Designing a minibinder against a phage tail fibre protein

The target is a phage tail fibre protein N-terminal domain-containing protein.

Target sequence: MTDYANHTEAVVTLLARTKMMKARAGILPLPKITGIAFGDGGTDSDSQVLTPDGSQTELNHELLRKPIDRYTVLSDTKCRYECTLEKGELTGAYISEAALYDEEGDLVAIKNFLPKGKDSDLEMTIQMDDEF

Starting minibinder: ERERERRERFERFAEAFYRLFDERHPELGITRLEIEDIPDDGSWRIYLEMNFDGDPDDEFGLYLHFGPDVLPASDEEVEALIERILRLFAGFV

Nothing here has been measured, and every structure and effect we discuss comes from computational prediction.

1. Binding to the target under Leu28Phe + Phe60Leu is predicted to be roughly preserved, so the starting design remains our baseline. Binder position 28, in the first helix, rests against the target's Tyr4 with either side chain. Position 60, in the third strand, trades contact with the target's Lys116 for its Phe113, while the binder's Leu62 takes over Lys116. Both substitutions stay hydrophobic, which may explain the tolerance.

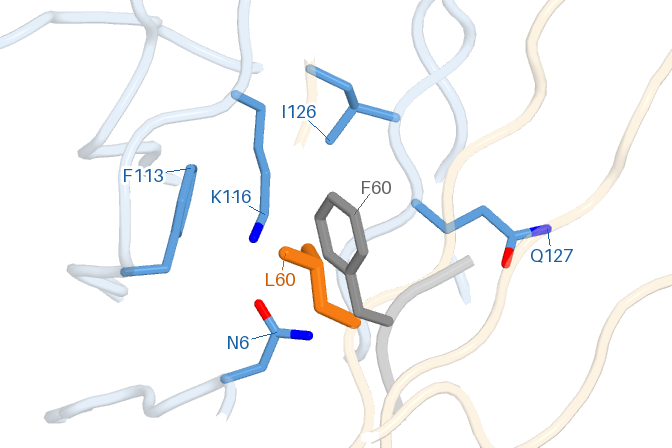
Phe60Leu with target Phe113, Lys116 and Ile126; close-ups show the old side chain in gray, the new one in orange and target residues in blue. Here and below, any dashes link polar atoms that lie close in one sampled model; a bond that most other predictions lack is treated as absent in the text.

2. Relative to the baseline, Phe52Lys + Phe66Asn + Phe92Trp makes the predicted interaction weaker. The binder's loop residue Phe52 lies against the target's Asn6, His7, Thr8, Lys111 and Phe113, its Phe66 covers the target's Leu122, and its Phe92 has no consistent partner. The variant cannot be placed reliably on the target, so we can only suspect the exchange of contacting rings for polar groups.

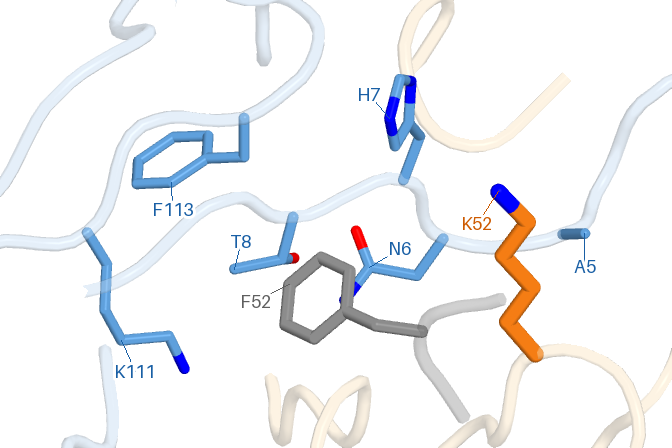
Phe52Lys with target Asn6, His7, Thr8, Lys111 and Phe113.

3. With His25Phe + Leu88Asn, the predicted affinity rises, and this variant becomes the baseline. Binder position 25 makes no lasting target contact before or after. At position 88, in the second helix, asparagine keeps leucine's backbone hydrogen bond and packing with the target's Gly117, and adds a hydrogen bond to its Asp119. An amide is a natural donor to a carboxylate, although the paired substitutions prevent us from assigning credit.

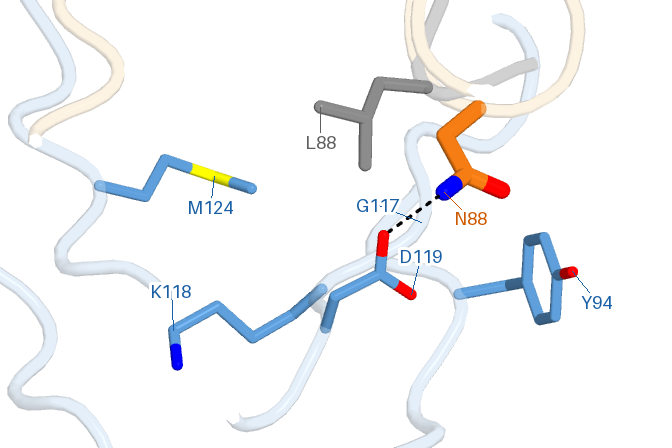
Leu88Asn with target Gly117, Lys118 and Asp119.

4. Adding Tyr47Phe + Arg84Met should make binding weaker. Without its hydroxyl, binder position 47 in the second strand loses a hydrogen bond to the target's Gln127. In the second helix, Arg84 forms salt bridges with the target's Asp119 and Asp121, whereas neutral methionine finds no regular partner. Either loss could contribute, and we keep the baseline.

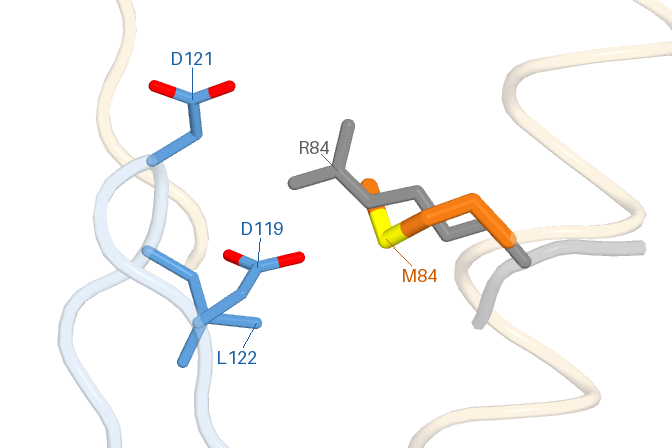
Arg84Met with target Asp119, Asp121 and Leu122.

5. Following Met50Glu + Leu62Phe + His65Lys, the modelled complex is more stable, and we carry all three forward. In the binder's second strand, Met50 only grazes the target's Asn6 and Lys116, but glutamate forms a salt bridge with that lysine. Phe62 adds Lys116 to leucine's contact with the target's Ile126. Lys65 keeps histidine's backbone pairing and packing with the target's Glu123. The new charge pair plausibly helps, but the binder also shifts, loosening its hold on Asn6 and Thr8.

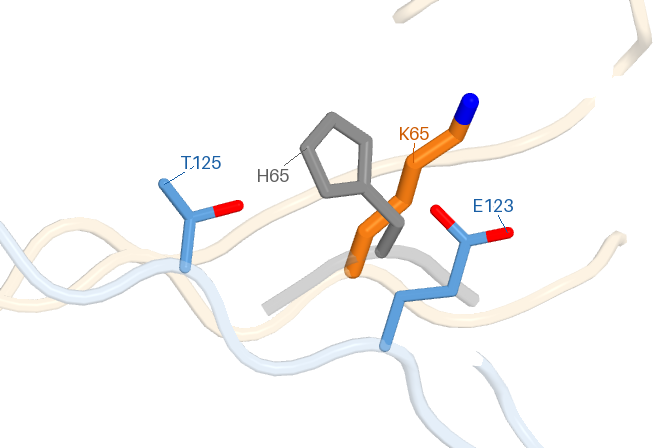
His65Lys with target Glu123 and Thr125.

6. Under Glu50Asp + Tyr63Met, predicted binding is about the same, and the baseline stands. The shorter acid at binder position 50 still reaches the target's Lys116. Met63 gives up tyrosine's packing against the target's Thr125 but retains the backbone hydrogen bond. This suggests that the charge at 50 and the strand pairing at 63 matter more than the exact side chains.

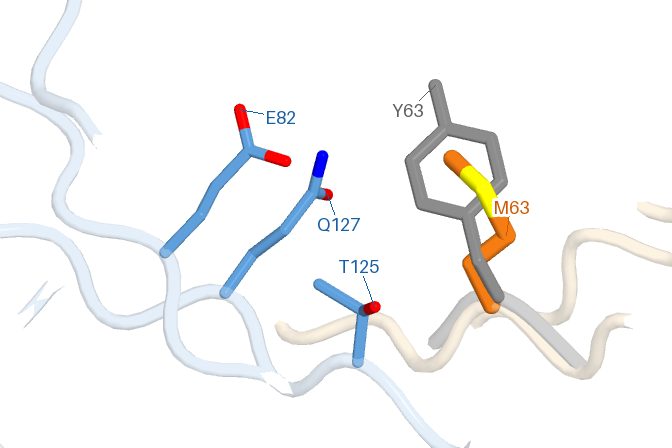
Tyr63Met with target Glu82, Thr125 and Gln127.

7. Compared with the baseline, Phe52Met + Leu64Thr weakens the computed interaction. Binder position 52 moves from the target's His7 to its Thr8. In the third strand, Leu64 lies against the target's Met124, whereas threonine makes a hydrogen bond to the backbone of its Glu123. The binder repositions, and its Lys65 loses backbone pairing with Glu123. The new polar contact may be poor compensation for the lost packing and pairing.

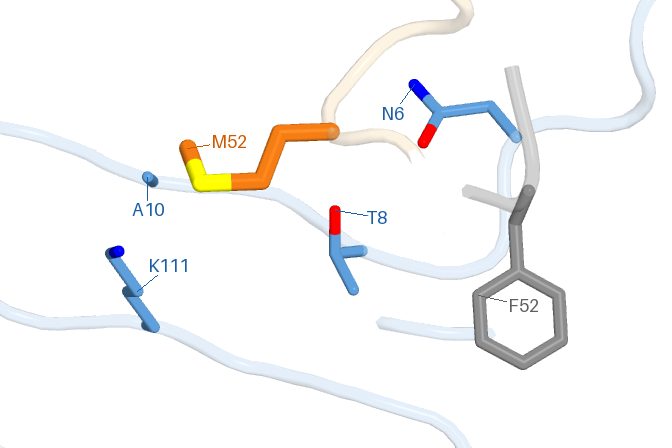
Phe52Met with target Asn6, Thr8 and Lys111, the old binder laid onto the new pose.

8. With Phe60Ala + Tyr63Thr + Leu64Gly, the predicted affinity falls sharply. The binder's Phe60 spans the target's Lys111, Phe113 and Ile126, while alanine merely brushes Lys111. Gly64 has no side chain to offer the target's Met124, and Thr63 keeps only the backbone bond to its Thr125. Shrinking these residues together probably strips away much of the strand's packing surface, and the binder settles differently.

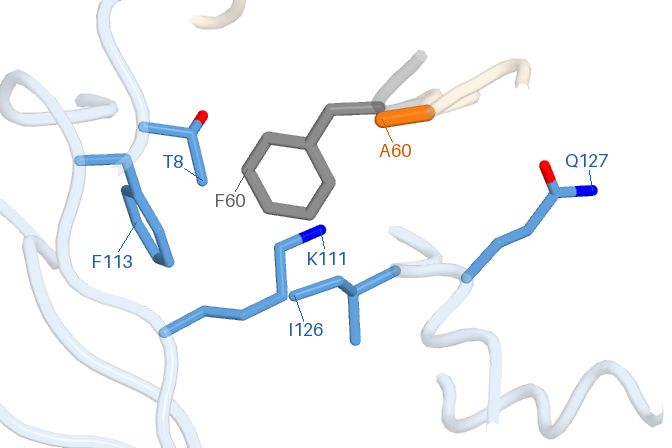
Phe60Ala with target Lys111, Phe113 and Ile126.

9. Introducing Tyr63Lys + Phe66His is expected to make binding much weaker. Binder position 63 now pairs with the backbone of the target's Glu123 instead of Thr125, suggesting that the strand has slipped out of register. At position 66, phenylalanine's contact with the target's Leu122 gives way to a glancing one between histidine and its Lys87. A more polar ring may suit that leucine poorly.

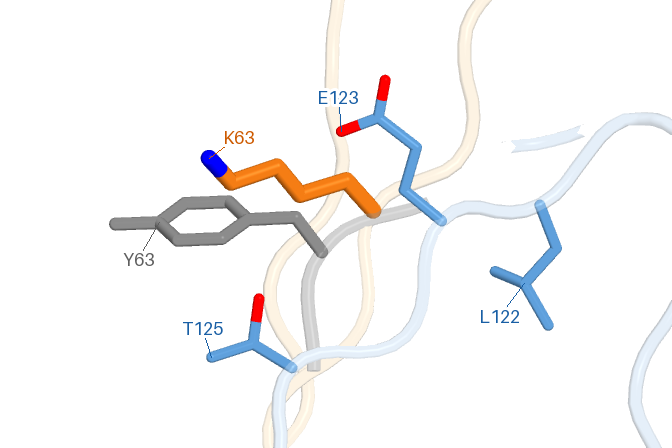
Tyr63Lys with target Leu122, Glu123 and Thr125, the old binder laid onto the new pose.

10. After Tyr63Arg + Leu64Ala, the predicted complex is far less stable. The binder's Arg63 keeps tyrosine's contacts with the target's Thr125 and gains a salt bridge to its Glu82, but also approaches its like-charged Arg70. Ala64 only skims the target's Met124, where leucine packs. Repulsion and lost hydrophobic contact could both outweigh the salt bridge.

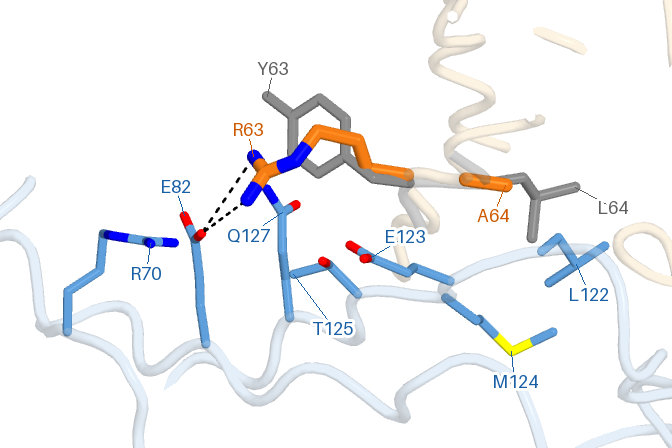
Tyr63Arg + Leu64Ala with target Arg70, Glu82, Met124 and Thr125.

11. Binding under Val70Gln + Arg84Leu + Asn88Asp is predicted to be severely impaired. Binder loop position 70 stays on the fringe of the target's Asp121. Leu84 forfeits arginine's salt bridges to Asp119 and Asp121. Asp88 retains the backbone bond to the target's Gly117, but puts a negative charge beside Asp119, where asparagine makes a hydrogen bond. Removing a positive charge and adding a negative one looks ill suited to this acidic loop.

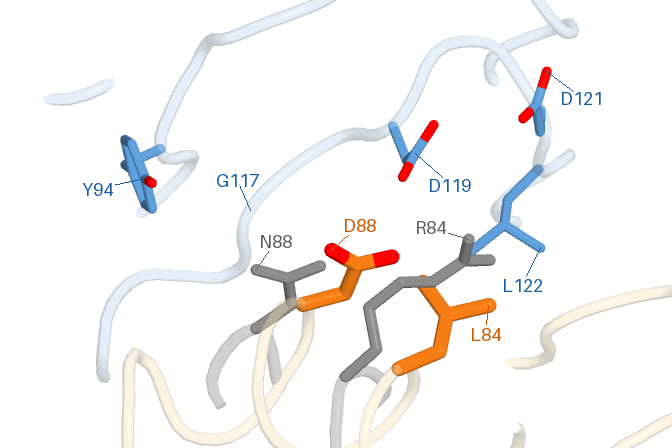
Asn88Asp + Arg84Leu with target Gly117, Asp119 and Asp121.

12. Relative to the baseline, Phe52Leu + Asn88Trp makes the modelled interaction weaker. The binder's Leu52 still touches the target's His7, as phenylalanine does. Trp88 rests on the target's Gly117 but loses both the backbone bond there and the hydrogen bond to Asp119. The bulky ring may interfere with the close approach those bonds require.

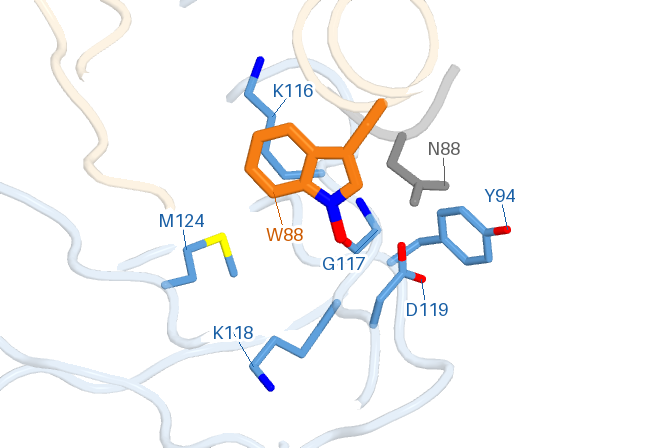
Asn88Trp with target Lys116, Gly117 and Asp119.

13. With Phe60His + Tyr63Phe + Ala90Ser, the computed affinity falls. The binder's His60 makes only marginal contacts, leaving the target's Phe113 and Ile126. Phe63 preserves tyrosine's contacts with the target's Thr125 and adds packing on its Gln127. In the second helix, Ser90 loses alanine's faint touch on the target's Leu114 and Pro115. The lost packing at 60 is the likeliest cause, though it is not isolated.

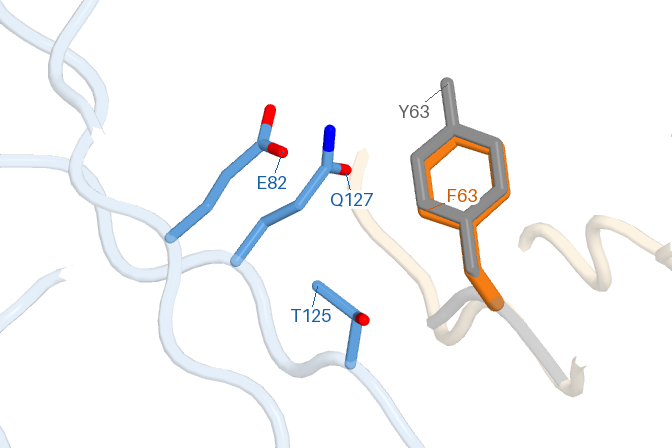
Tyr63Phe with target Glu82, Thr125 and Gln127.

14. Adding Tyr47Gln + Phe60Glu should weaken binding. The binder's Gln47 fails to keep tyrosine's hydrogen bond to the target's Gln127. As the binder shifts, Glu60 forms a salt bridge with the target's Lys111 and contacts its Met128 and Asp129. However, it abandons Phe113 and Ile126 and sits near the negative charge of Asp129. These new contacts seem an inadequate replacement for hydrophobic packing.

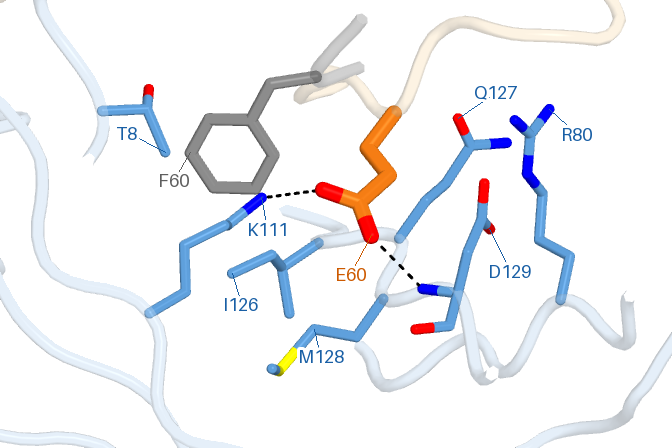
Phe60Glu with target Lys111, Ile126, Met128 and Asp129.

15. Following Glu59Thr + Phe62Val, the complex is predicted to be more stable, giving a new baseline. The binder's Glu59 pairs with the target's Arg80 but lies near its Asp129. Threonine drops both interactions and gains a hydrogen bond to the target's Lys111 through the backbone. Val62 makes only light contact, and the binder's Phe60 takes up the packing on Lys116, while its Asp58 bonds to the target's Thr8. Relieved repulsion and this rearrangement may outweigh the losses, which include hydrogen bonds from binder Tyr47 and Gly61 to the target's Gln127.

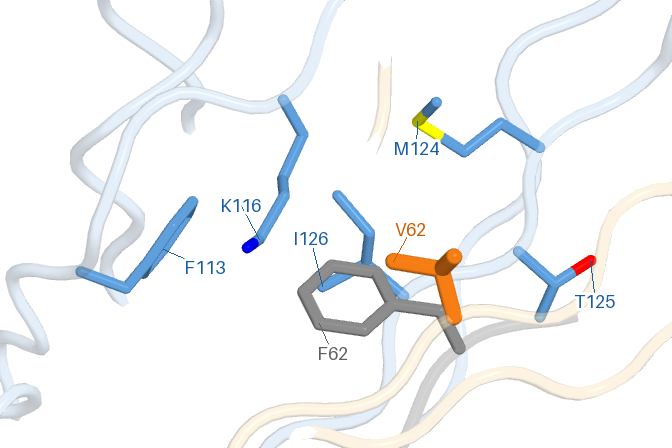
Phe62Val with target Lys116, Met124, Thr125 and Ile126.

16. Under Phe60Ile + Phe89Leu, predicted binding is impaired, and the baseline stays. The binder's Ile60 retains the target's Phe113 and Ile126 but no longer packs against Lys111 or Lys116. In the second helix, Leu89 loses phenylalanine's packing and backbone hydrogen bond with Lys116. The binder shifts, and its Asp58 releases the target's Thr8. Broad rings may cover the long lysine side chains better than these smaller groups do.

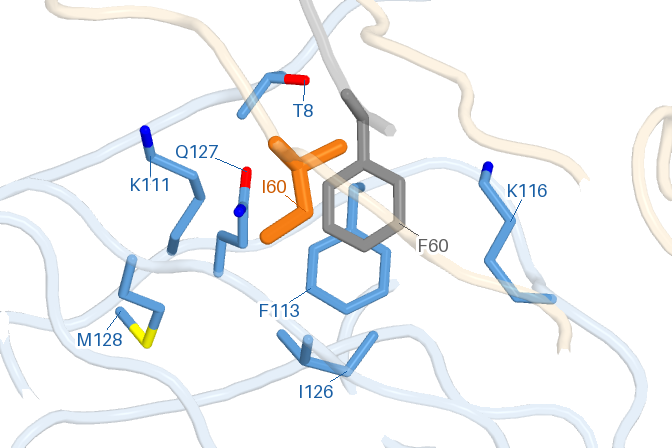
Phe60Ile with target Lys111, Phe113, Lys116 and Ile126.

The best design overall is variant 15, which carries His25Phe + Met50Glu + Glu59Thr + Leu62Val + His65Lys + Leu88Asn. It is predicted to bind far better than the starting design, and its interface is modelled with confidence.

Final sequence: ERERERRERFERFAEAFYRLFDERFPELGITRLEIEDIPDDGSWRIYLEENFDGDPDDTFGVYLKFGPDVLPASDEEVEALIERILRNFAGFV

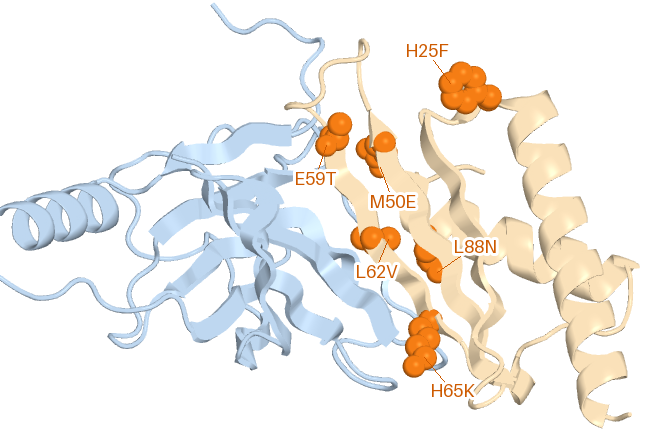
The whole final complex, with the target in pale blue, the binder in pale orange and side chains that differ from the start as orange spheres.

So what does this target want? The predictions favor a binder strand held in register, with positions 63 and 65 paired to the backbone of the target's Thr125 and Glu123. They favor hydrophobic side chains along it: phenylalanine at 60 against the target's Lys111, Phe113, Lys116 and Ile126, leucine at 64 against Leu122 and Met124, and phenylalanine at 66 against Leu122. Leucine at 60 and methionine at 63 are each tolerated in one variant, and position 62 need not be large.

Around that strand, they favor an acid at binder position 50 and phenylalanine at 89 for the target's Lys116, with arginine at 84 and asparagine at 88 facing its acidic loop at Asp119 and Asp121. The binder's Phe52, Asp58 and a neutral Thr59 complete the interface near the target's His7, Thr8 and Lys111.

Since every variant combines substitutions, these preferences are inferences. The predictions argue against tiny or polar residues at binder positions 60 and 64, polar ones at 66, positive charge at 63, an acid or a bulky ring at 88, and losing the arginine at 84.